The target was the DUF3717 domain-containing protein from Paraburkholderia phenoliruptrix.

Target sequence: MKAFLTVTEIKQAINYWRTREPSSEGCALCPKGRLLADIYGQVIYQRMQVIDISRLAPEQIEAAHIAHNQQKLPL

Starting binder sequence: SNKIEIKIKKKILKANGVNIEDYLKNFGLEDDLDDEELIKVMEIVVKLLLEIDMSPEEAAEIGIEQYIKQKKNQ

The predicted pose of the binder on its target:
């Protein structure tokens, strides 16, 4: 399995969850956006350009897939 | 140098509503980070503010929490 997330894809996924606008909490407290922001912080801290999906928790992978509208057939 | 880079990033953060030193004090970390660690944390916060348009408080929390996570993994 050779699936990687680029910095750009992580940013796009975070922006998806931020702009989705939860009715009661706002994007600042969105759990799925927060999961992706942790990945973004990790790649910045470690000076990475991509991150291997194998290094991510299942819930982080799910948040990225929903944001990119990849329902269950990743390429 | 690191000192110049720190000064520049602190100025960018303050212009965007973040006093990183105050947040570090609130986490009890004001003396824990060396210059390179501080630069990495500030870089995260700057990018979250400018590229993701996150709120100042949320961006600062994520950046500092990344340092904590990375330090514990060492």
């Amino acid at each position: 399995m050779k699936a990687f997330l680029t910095v750009t894809e992580i940013k796009q996924a975070i922006n998806y969850w931020r702009t989705r606008e939860p009715s009661s909490e706002g994007c600042a407290l969105c759990p799925k956006g927060r999961l992706l922001a942790d990945i973004y912080g990790q790649v910045i801290y470690q000076r990475m350009q991509v991150i291997d999906i194998s290094r991510l928790a299942p819930e982080q992978i799910e948040a990225a897939h929903i944001a990119h509208n990849q329902q269950k057939l990743p390429l | 140098s690191n000192k110049i880079e720190i000064k520049i990033k602190k100025k960018i953060l303050k212009a965007n509503g973040v006093n990183i030193e105050d947040y570090l004090k609130n986490f009890g970390l004001e003396d824990d980070l060396d210059d390179e660690e501080l630069i990495k944390v500030m870089e995260i916060v700057v990018k979250l503010l400018l590229e993701i348009d996150m709120s100042p408080e949320e961006a600062a929390e994520i950046g500092i929490e990344q340092y904590i996570k990375q330090k514990k993994n060492q």

All structures and binding effects described here were predicted by computation, and none was measured at the bench.

## Trial 1

The starting binder served as the first template, the running best on which swaps were made. Val41Ala shortened a helix 3 residue that grazed target Tyr45, and Ile62Lys replaced a helix 4 residue resting on target Arg34 and Ala37. The variant was expected to be a much weaker binder. Lys62 formed a salt bridge with target Asp38 but lay near the positive target Arg34, which lost its bridge to binder Glu65. Repulsion and lost hydrophobic packing probably outweighed the new pairing.

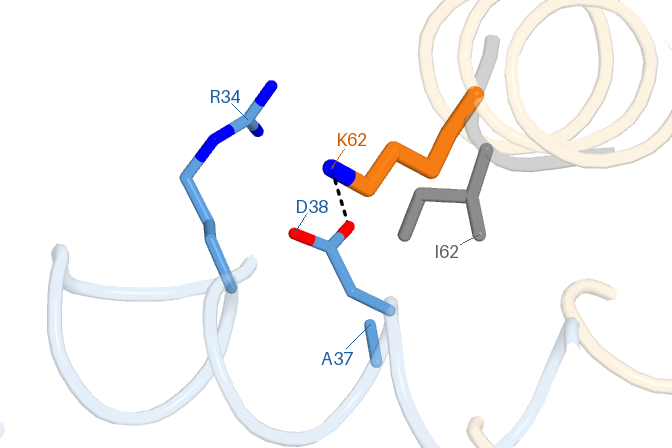
Ile62Lys, with the old side chain in gray, the new one in orange, and target Arg34, Ala37 and Asp38 in blue. In every panel, a dashed line is a polar contact in that particular model; a bond that most other predictions lack is treated as absent in the text.

## Trial 2

Glu43Pro replaced a residue that touched target Ile44 and paired with target Arg47, while Met54Glu altered a loop residue just brushing target Arg18 and Ala37. A much weaker binder was expected. No reliable bound arrangement emerged, so any explanation rested on general chemistry: proline lacks the backbone hydrogen that a helix needs and may have disrupted helix 3.

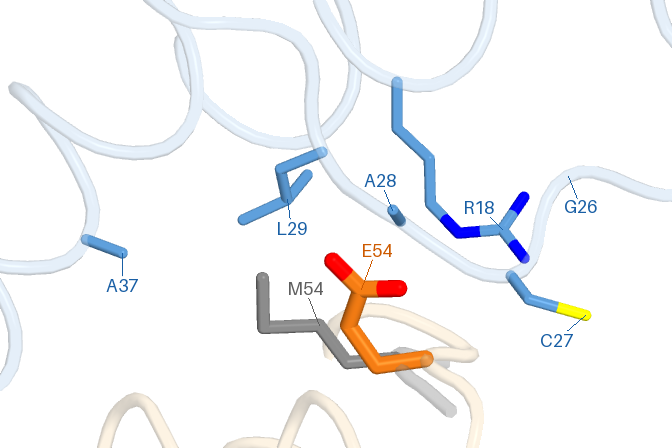
Met54Glu near target Arg18, Leu29 and Ala37.

## Trial 3

Ile44Leu reshaped a side chain lying against target Gly41, Ile44 and Tyr45, and Tyr67Phe removed the hydroxyl from a ring that scarcely reached that tyrosine. This design was expected to be a weaker binder than the template. Leu44 traded target Tyr45 for Tyr40, while Phe67 settled against target Tyr45. Moving the branch point at binder position 44 may have spoiled the fit, though neither swap was tested alone.

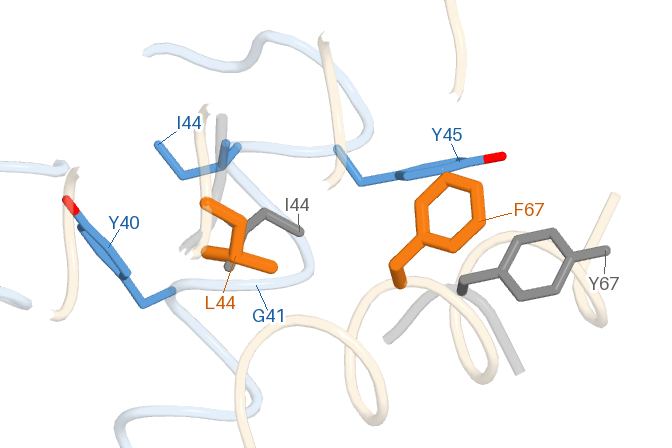
Ile44Leu and Tyr67Phe with target Tyr40, Gly41, Ile44 and Tyr45.

## Trial 4

Leu48Ser and Ile52Val shrank two helix 3 side chains, the first lying on target Tyr40 and the second on target Lys11 and Ile14. The result was expected to be a stronger binder and became the template. Ser48 hardly met target Tyr40, but Val52 reached that ring, kept both earlier contacts and made a backbone hydrogen bond to target Arg18. Binder Met54 also closed on target Ala37. Less bulk may have let this end of the helix seat more snugly.

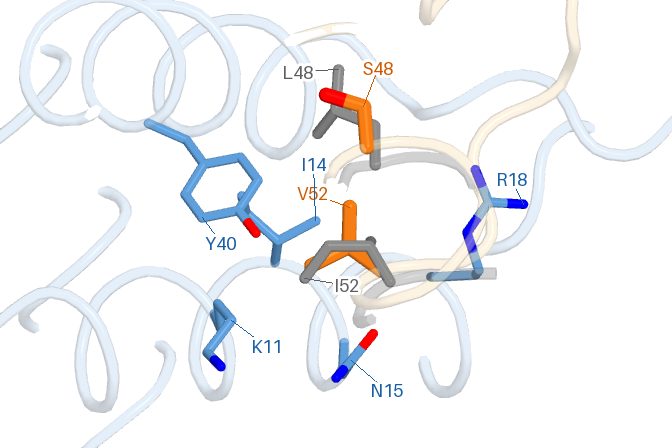
Leu48Ser and Ile52Val with target Lys11, Ile14, Arg18 and Tyr40.

## Trial 5

Ile44Trp enlarged the residue facing target Gly41, Ile44 and Tyr45. Glu51Gln neutralized one that had a salt bridge to target Lys11 and a hydrogen bond to target Tyr40. Together they were expected to give a much weaker binder, and the complex could not be modelled with confidence. Tryptophan was plausibly too large to lie against the target helix, and glutamine could not supply a salt bridge.

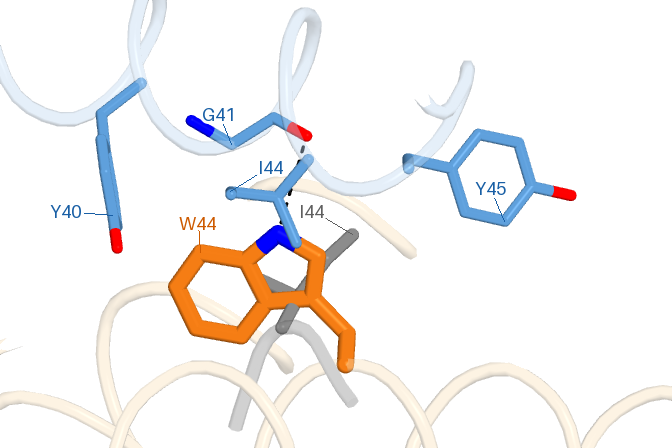
Ile44Trp beside target Tyr40, Gly41, Ile44 and Tyr45.

## Trial 6

Ile44Val trimmed the side chain on target Gly41, Ile44 and Tyr45, and Lys47Gln removed the charge from one on target Tyr40 and Ile44. Binding was expected to be about the same, and the template was kept. Both new residues held their predecessors' contacts, although binder Glu43 lost its hold on the target and binder Glu51 lost a hydrogen bond. Valine branches next to the backbone as isoleucine does, which may explain the tolerance.

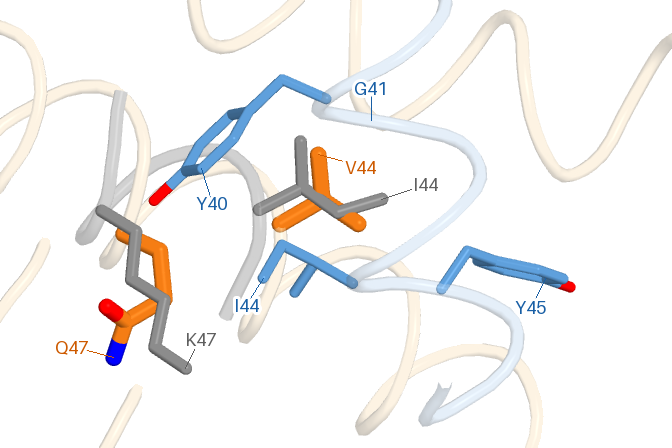
Ile44Val and Lys47Gln with target Tyr40, Gly41, Ile44 and Tyr45.

## Trial 7

Glu43Asp shortened the acid that touched target Ile44 and paired with target Arg47. Met54Leu changed the loop residue now resting on target Leu29 and Ala37. A stronger binder was expected, and both swaps joined the template. Asp43 kept only the salt bridge, and Leu54 only the contact with target Leu29. The contacts did not explain the gain, though less flexible side chains may cost less to fix in place.

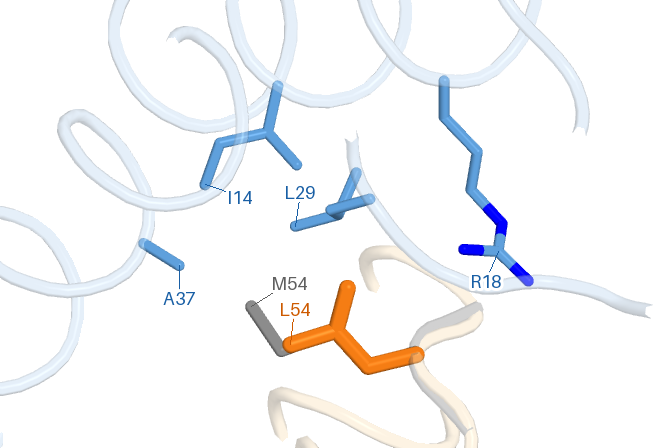
Met54Leu among target Ile14, Arg18, Leu29 and Ala37.

## Trial 8

Glu58Asp shortened a residue that touched target Ala28 and hydrogen-bonded to the backbone of target Leu29. Glu61Lys reversed a charge paired with target Arg34. The variant was expected to bind about as well as the template and was not adopted. Asp58 kept the hydrogen bond, while binder positions 61 and 65 both lost their salt bridges to target Arg34. Those bridges therefore seemed dispensable.

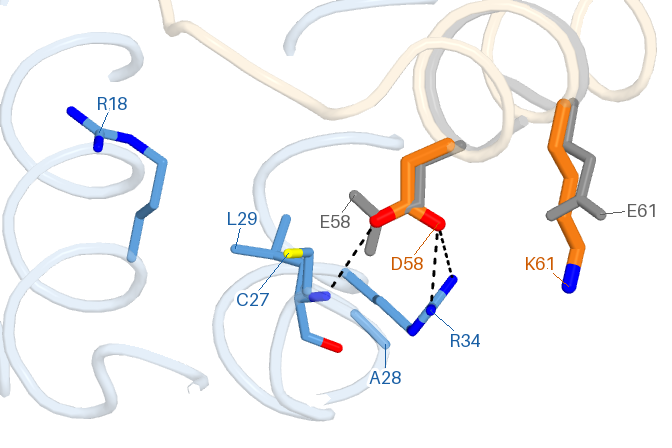
Glu58Asp and Glu61Lys near target Ala28, Leu29 and Arg34.

## Trial 9

In the binder's loop, Asp53Lys reversed a charge lying against target Arg18, and Leu54Phe enlarged the residue on target Leu29. The pair was expected to make a weaker binder. Lys53 still touched target Arg18, while Phe54 left target Leu29 for Ile14 and Ala37. The cause may have been a positive charge beside arginine, the ring's different seating, or both.

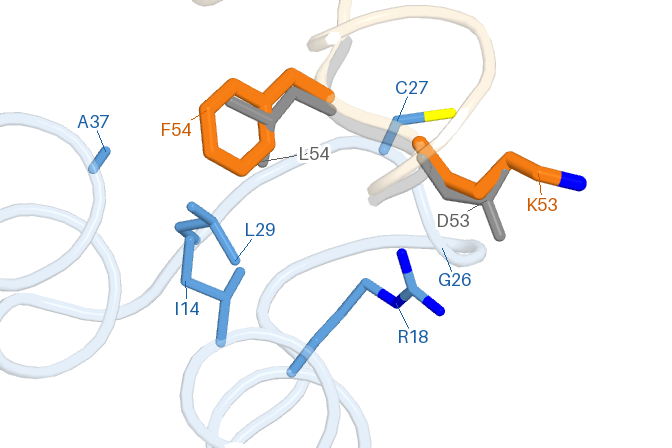
Asp53Lys and Leu54Phe with target Ile14, Arg18, Leu29 and Ala37.

## Trial 10

Ile62Leu altered the contact with target Arg34 and Ala37, and Gln66Leu replaced a polar residue spanning target Gly41, Gln42 and Tyr45. This variant was expected to be a much weaker binder. Leu62 added target Asp38, but Leu66 lost target Tyr45. On helix 3, binder Asp43 lost its salt bridge and binder Ile44 lost much of its packing, suggesting that changes in helix 4 had shifted its neighbor.

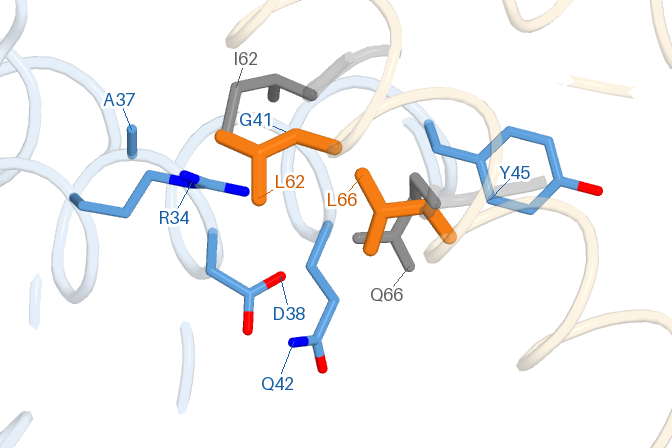
Ile62Leu and Gln66Leu along target Arg34, Ala37, Asp38, Gly41, Gln42 and Tyr45.

## Trial 11

Leu54Ala cut back the side chain on target Leu29, while Glu65Phe replaced an acid paired with target Arg34 and close to target Asp38. Expected binding fell sharply. Neither new residue kept a steady contact, and binder Ile62 came away from target Arg34. Since trial 8 had tolerated losing the Glu65 bridge, the missing loop packing or the new ring seemed the likelier cause.

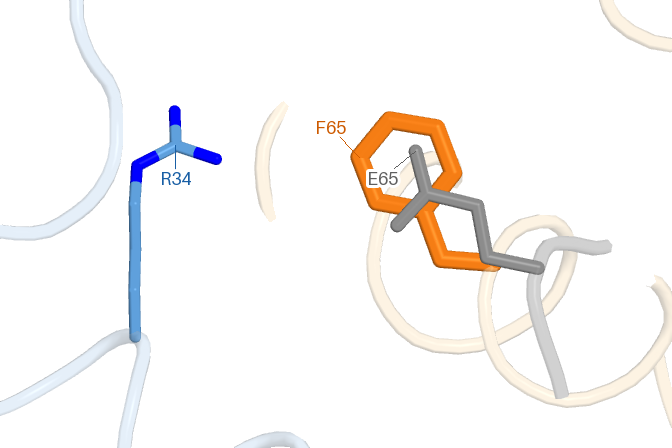
Glu65Phe with target Arg34.

## Trial 12

Glu37Gly removed a side chain that skimmed target Tyr45, and Lys40Asp reversed the charge of one lying on that ring. The design was expected to be a far weaker binder. Asp40 kept the ring contact and paired with target Arg47, which binder Asp43 gave up, so one bridge merely replaced another. Glycine and aspartate both favor helices poorly and may have loosened helix 3.

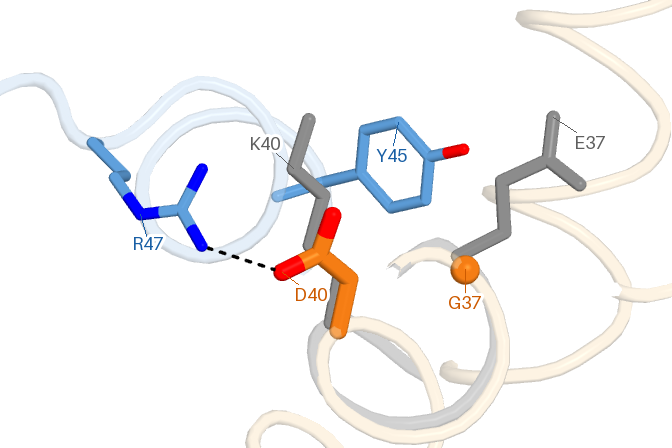
Glu37Gly and Lys40Asp near target Tyr45 and Arg47.

## Trial 13

Glu58Lys changed the acid contacting target Ala28 and Leu29, and Glu61Leu replaced a salt-bridge partner of target Arg34. A weaker binder was expected. Leu61 made no lasting contact, and Lys58 only brushed the target loop. The same bridges had vanished harmlessly in trial 8, which pointed toward position 58 and its lost hydrogen bond to the backbone of target Leu29.

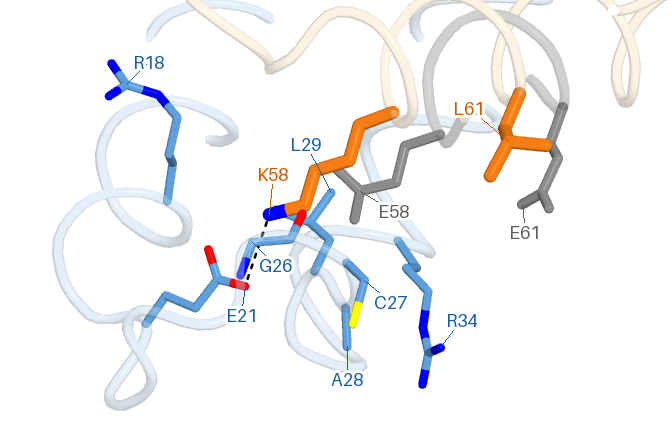
Glu58Lys and Glu61Leu with target Arg18, Ala28, Leu29 and Arg34.

## Trial 14

Ile62Glu and Gln66Glu put acids into helix 4, where the old residues had covered target Arg34 and Ala37, and target Gly41, Gln42 and Tyr45, respectively. The result was expected to be a much weaker binder. Glu66 kept its neighbors, while Glu62 hydrogen-bonded to the backbone of target Asp38 but sat near its negative charge. Binder Glu58 also lost its hydrogen bond. Repulsion at a formerly hydrophobic contact probably contributed.

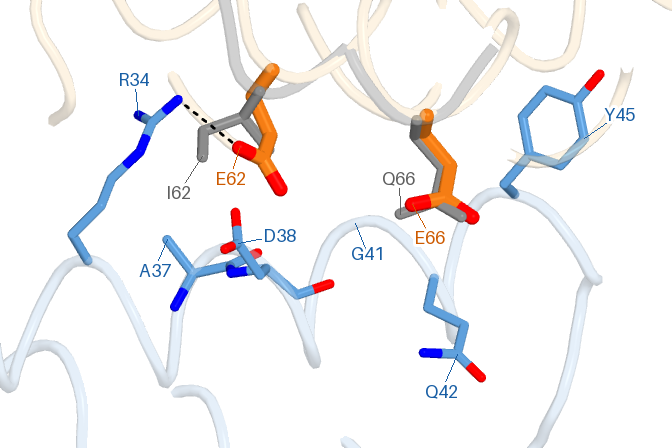
Ile62Glu and Gln66Glu with target Arg34, Ala37, Asp38, Gly41, Gln42 and Tyr45.

## Trial 15

Ile44Met placed an unbranched chain at the contact with target Gly41, Ile44 and Tyr45, and Asp53Gln neutralized the residue against target Arg18. Binding was expected to be much weaker. Met44 kept the same partners and Gln53 added a hydrogen bond to target Arg18, although binder Asp43 lost its salt bridge. These modest contact changes did not readily explain so large a drop.

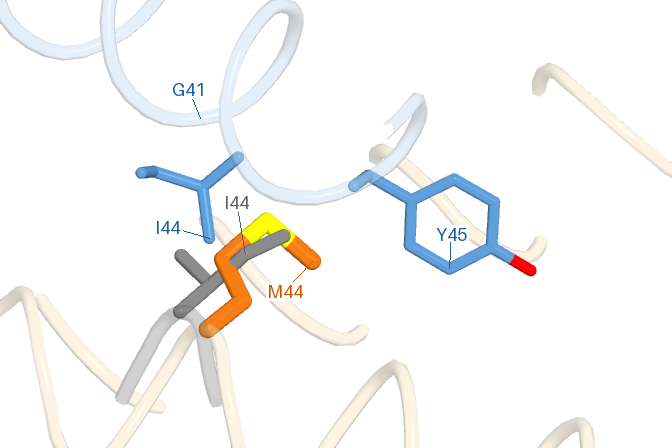
Ile44Met with target Gly41, Ile44 and Tyr45.

## Trial 16

Val41Ile enlarged a residue at the edge of target Tyr45, and Gln66Tyr put a ring where glutamine had met target Gly41, Gln42 and Tyr45. The prediction was for a much weaker binder, with no dependable placement on the target. Glycine lets a partner helix approach closely, so the extra bulk near target Gly41 may have held the proteins apart.

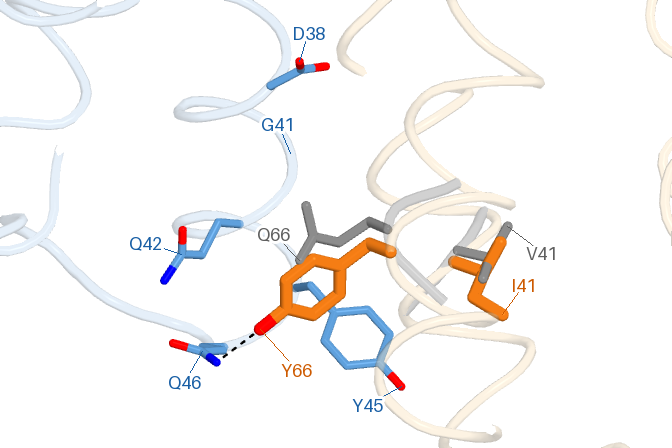
Val41Ile and Gln66Tyr near target Gly41, Gln42 and Tyr45.

## Trial 17

Ser48Trp greatly enlarged a residue that hardly reached target Tyr40, and Glu65Gln neutralized the acid near target Arg34 and Asp38. This design was expected to be a weaker binder. Trp48 reached target Ile14, Leu29, Ala37 and Tyr40, while Gln65 had no stable partner. Binder Ile44 and Val52 both lost packing, so the tryptophan may have won its contacts by displacing well-seated neighbors.

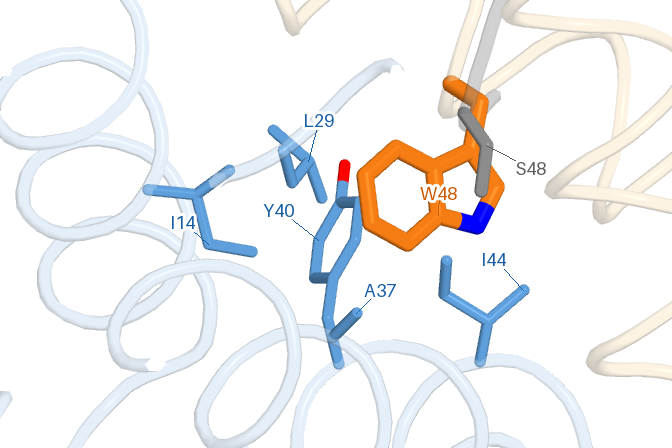
Ser48Trp among target Ile14, Leu29, Ala37, Tyr40 and Ile44.

## Trial 18

Glu51Ile replaced the acid bonded to target Lys11 and Tyr40, and Ile62Leu again changed the residue on target Arg34 and Ala37. The swaps were expected to yield a weaker binder. Ile51 still touched target Lys11 but could form neither the salt bridge nor the hydrogen bond, and Leu62 kept only target Ala37. Either swap could have been responsible.

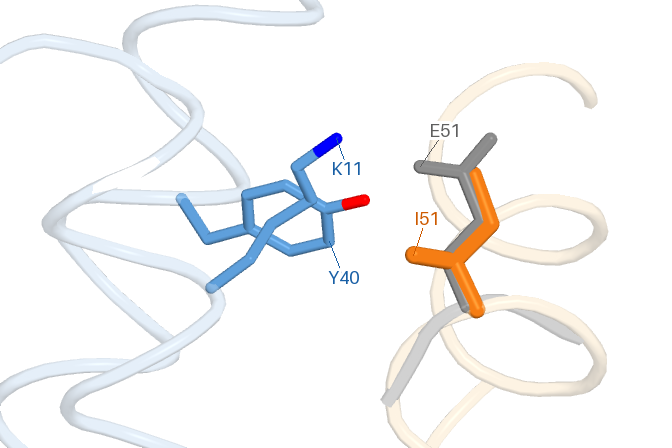
Glu51Ile with target Lys11 and Tyr40.

## Trial 19

Lys47Leu removed the charge from the residue on target Tyr40 and Ile44, while Ile62Lys added one at the contact with target Arg34 and Ala37. A much weaker binder was expected, and its position on the target was uncertain. Lys62 had also accompanied a large loss in trial 1, making it the likelier cause, though Leu47 could not be cleared.

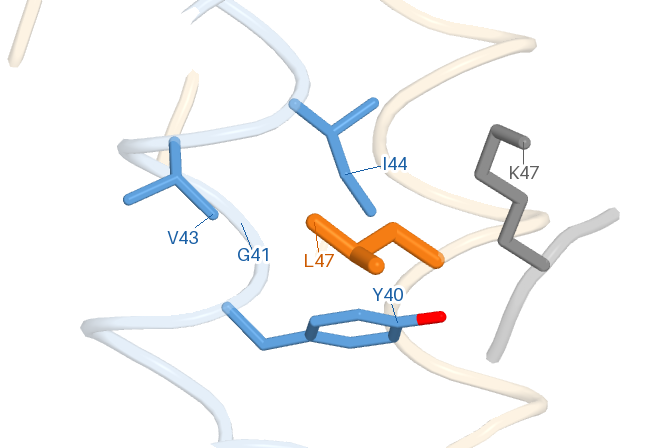
Lys47Leu, with the variant laid onto the template's pose, beside target Tyr40, Gly41, Val43 and Ile44.

## The final design

The best design was the template from trial 7, carrying Glu43Asp, Leu48Ser, Ile52Val and Met54Leu. It was expected to be a much stronger binder than the starting design, and its interface was predicted with confidence.

Final sequence: SNKIEIKIKKKILKANGVNIEDYLKNFGLEDDLDDEELIKVMDIVVKSLLEVDLSPEEAAEIGIEQYIKQKKNQ

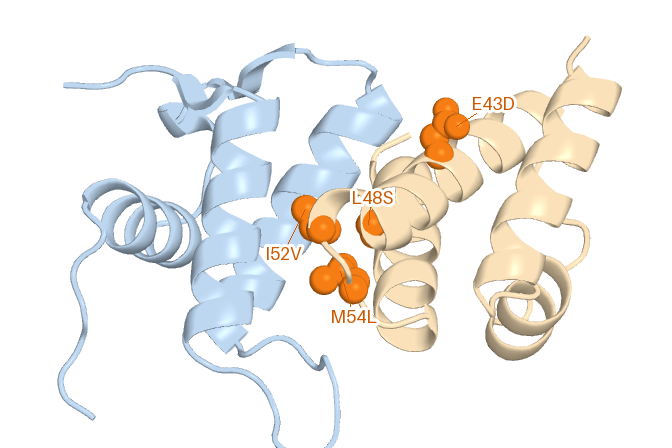
The final complex, with the target in pale blue, the binder in pale orange and the side chains that differ from the start as orange spheres.

## What the predictions favored

Because swaps came in pairs, preferences at single positions remained inferences. On binder helix 3, the predictions favored compact side chains: isoleucine or valine at 44 against target Gly41, Ile44 and Tyr45, and serine at 48 together with valine at 52 near target Tyr40. Binder Lys40 and Lys47 added packing, with glutamine tolerated at 47. Acids at 43 and 51 suited target Arg47 and Lys11, respectively.

In the binder's loop, the favored residues were aspartate at 53 beside target Arg18 and a medium hydrophobic side chain, leucine, at 54 on target Leu29. Helix 4 did best with an acid at 58 bonded to the backbone of target Leu29, isoleucine at 62 on target Arg34 and Ala37, and glutamine at 66 over target Gly41. Binder Lys69 paired with target Asp38 and binder Gln70 bonded to target Gln46, but neither was varied. The salt bridges to target Arg34 appeared optional.

The predictions disfavored designs with charge or leucine at binder position 62, replacements for Gln66, large rings at 44, 48 or 54, lysine at 53 or 58, or proline or glycine in helix 3. Overall, they favored a close fit of modest side chains over extra contacts gained through bulk.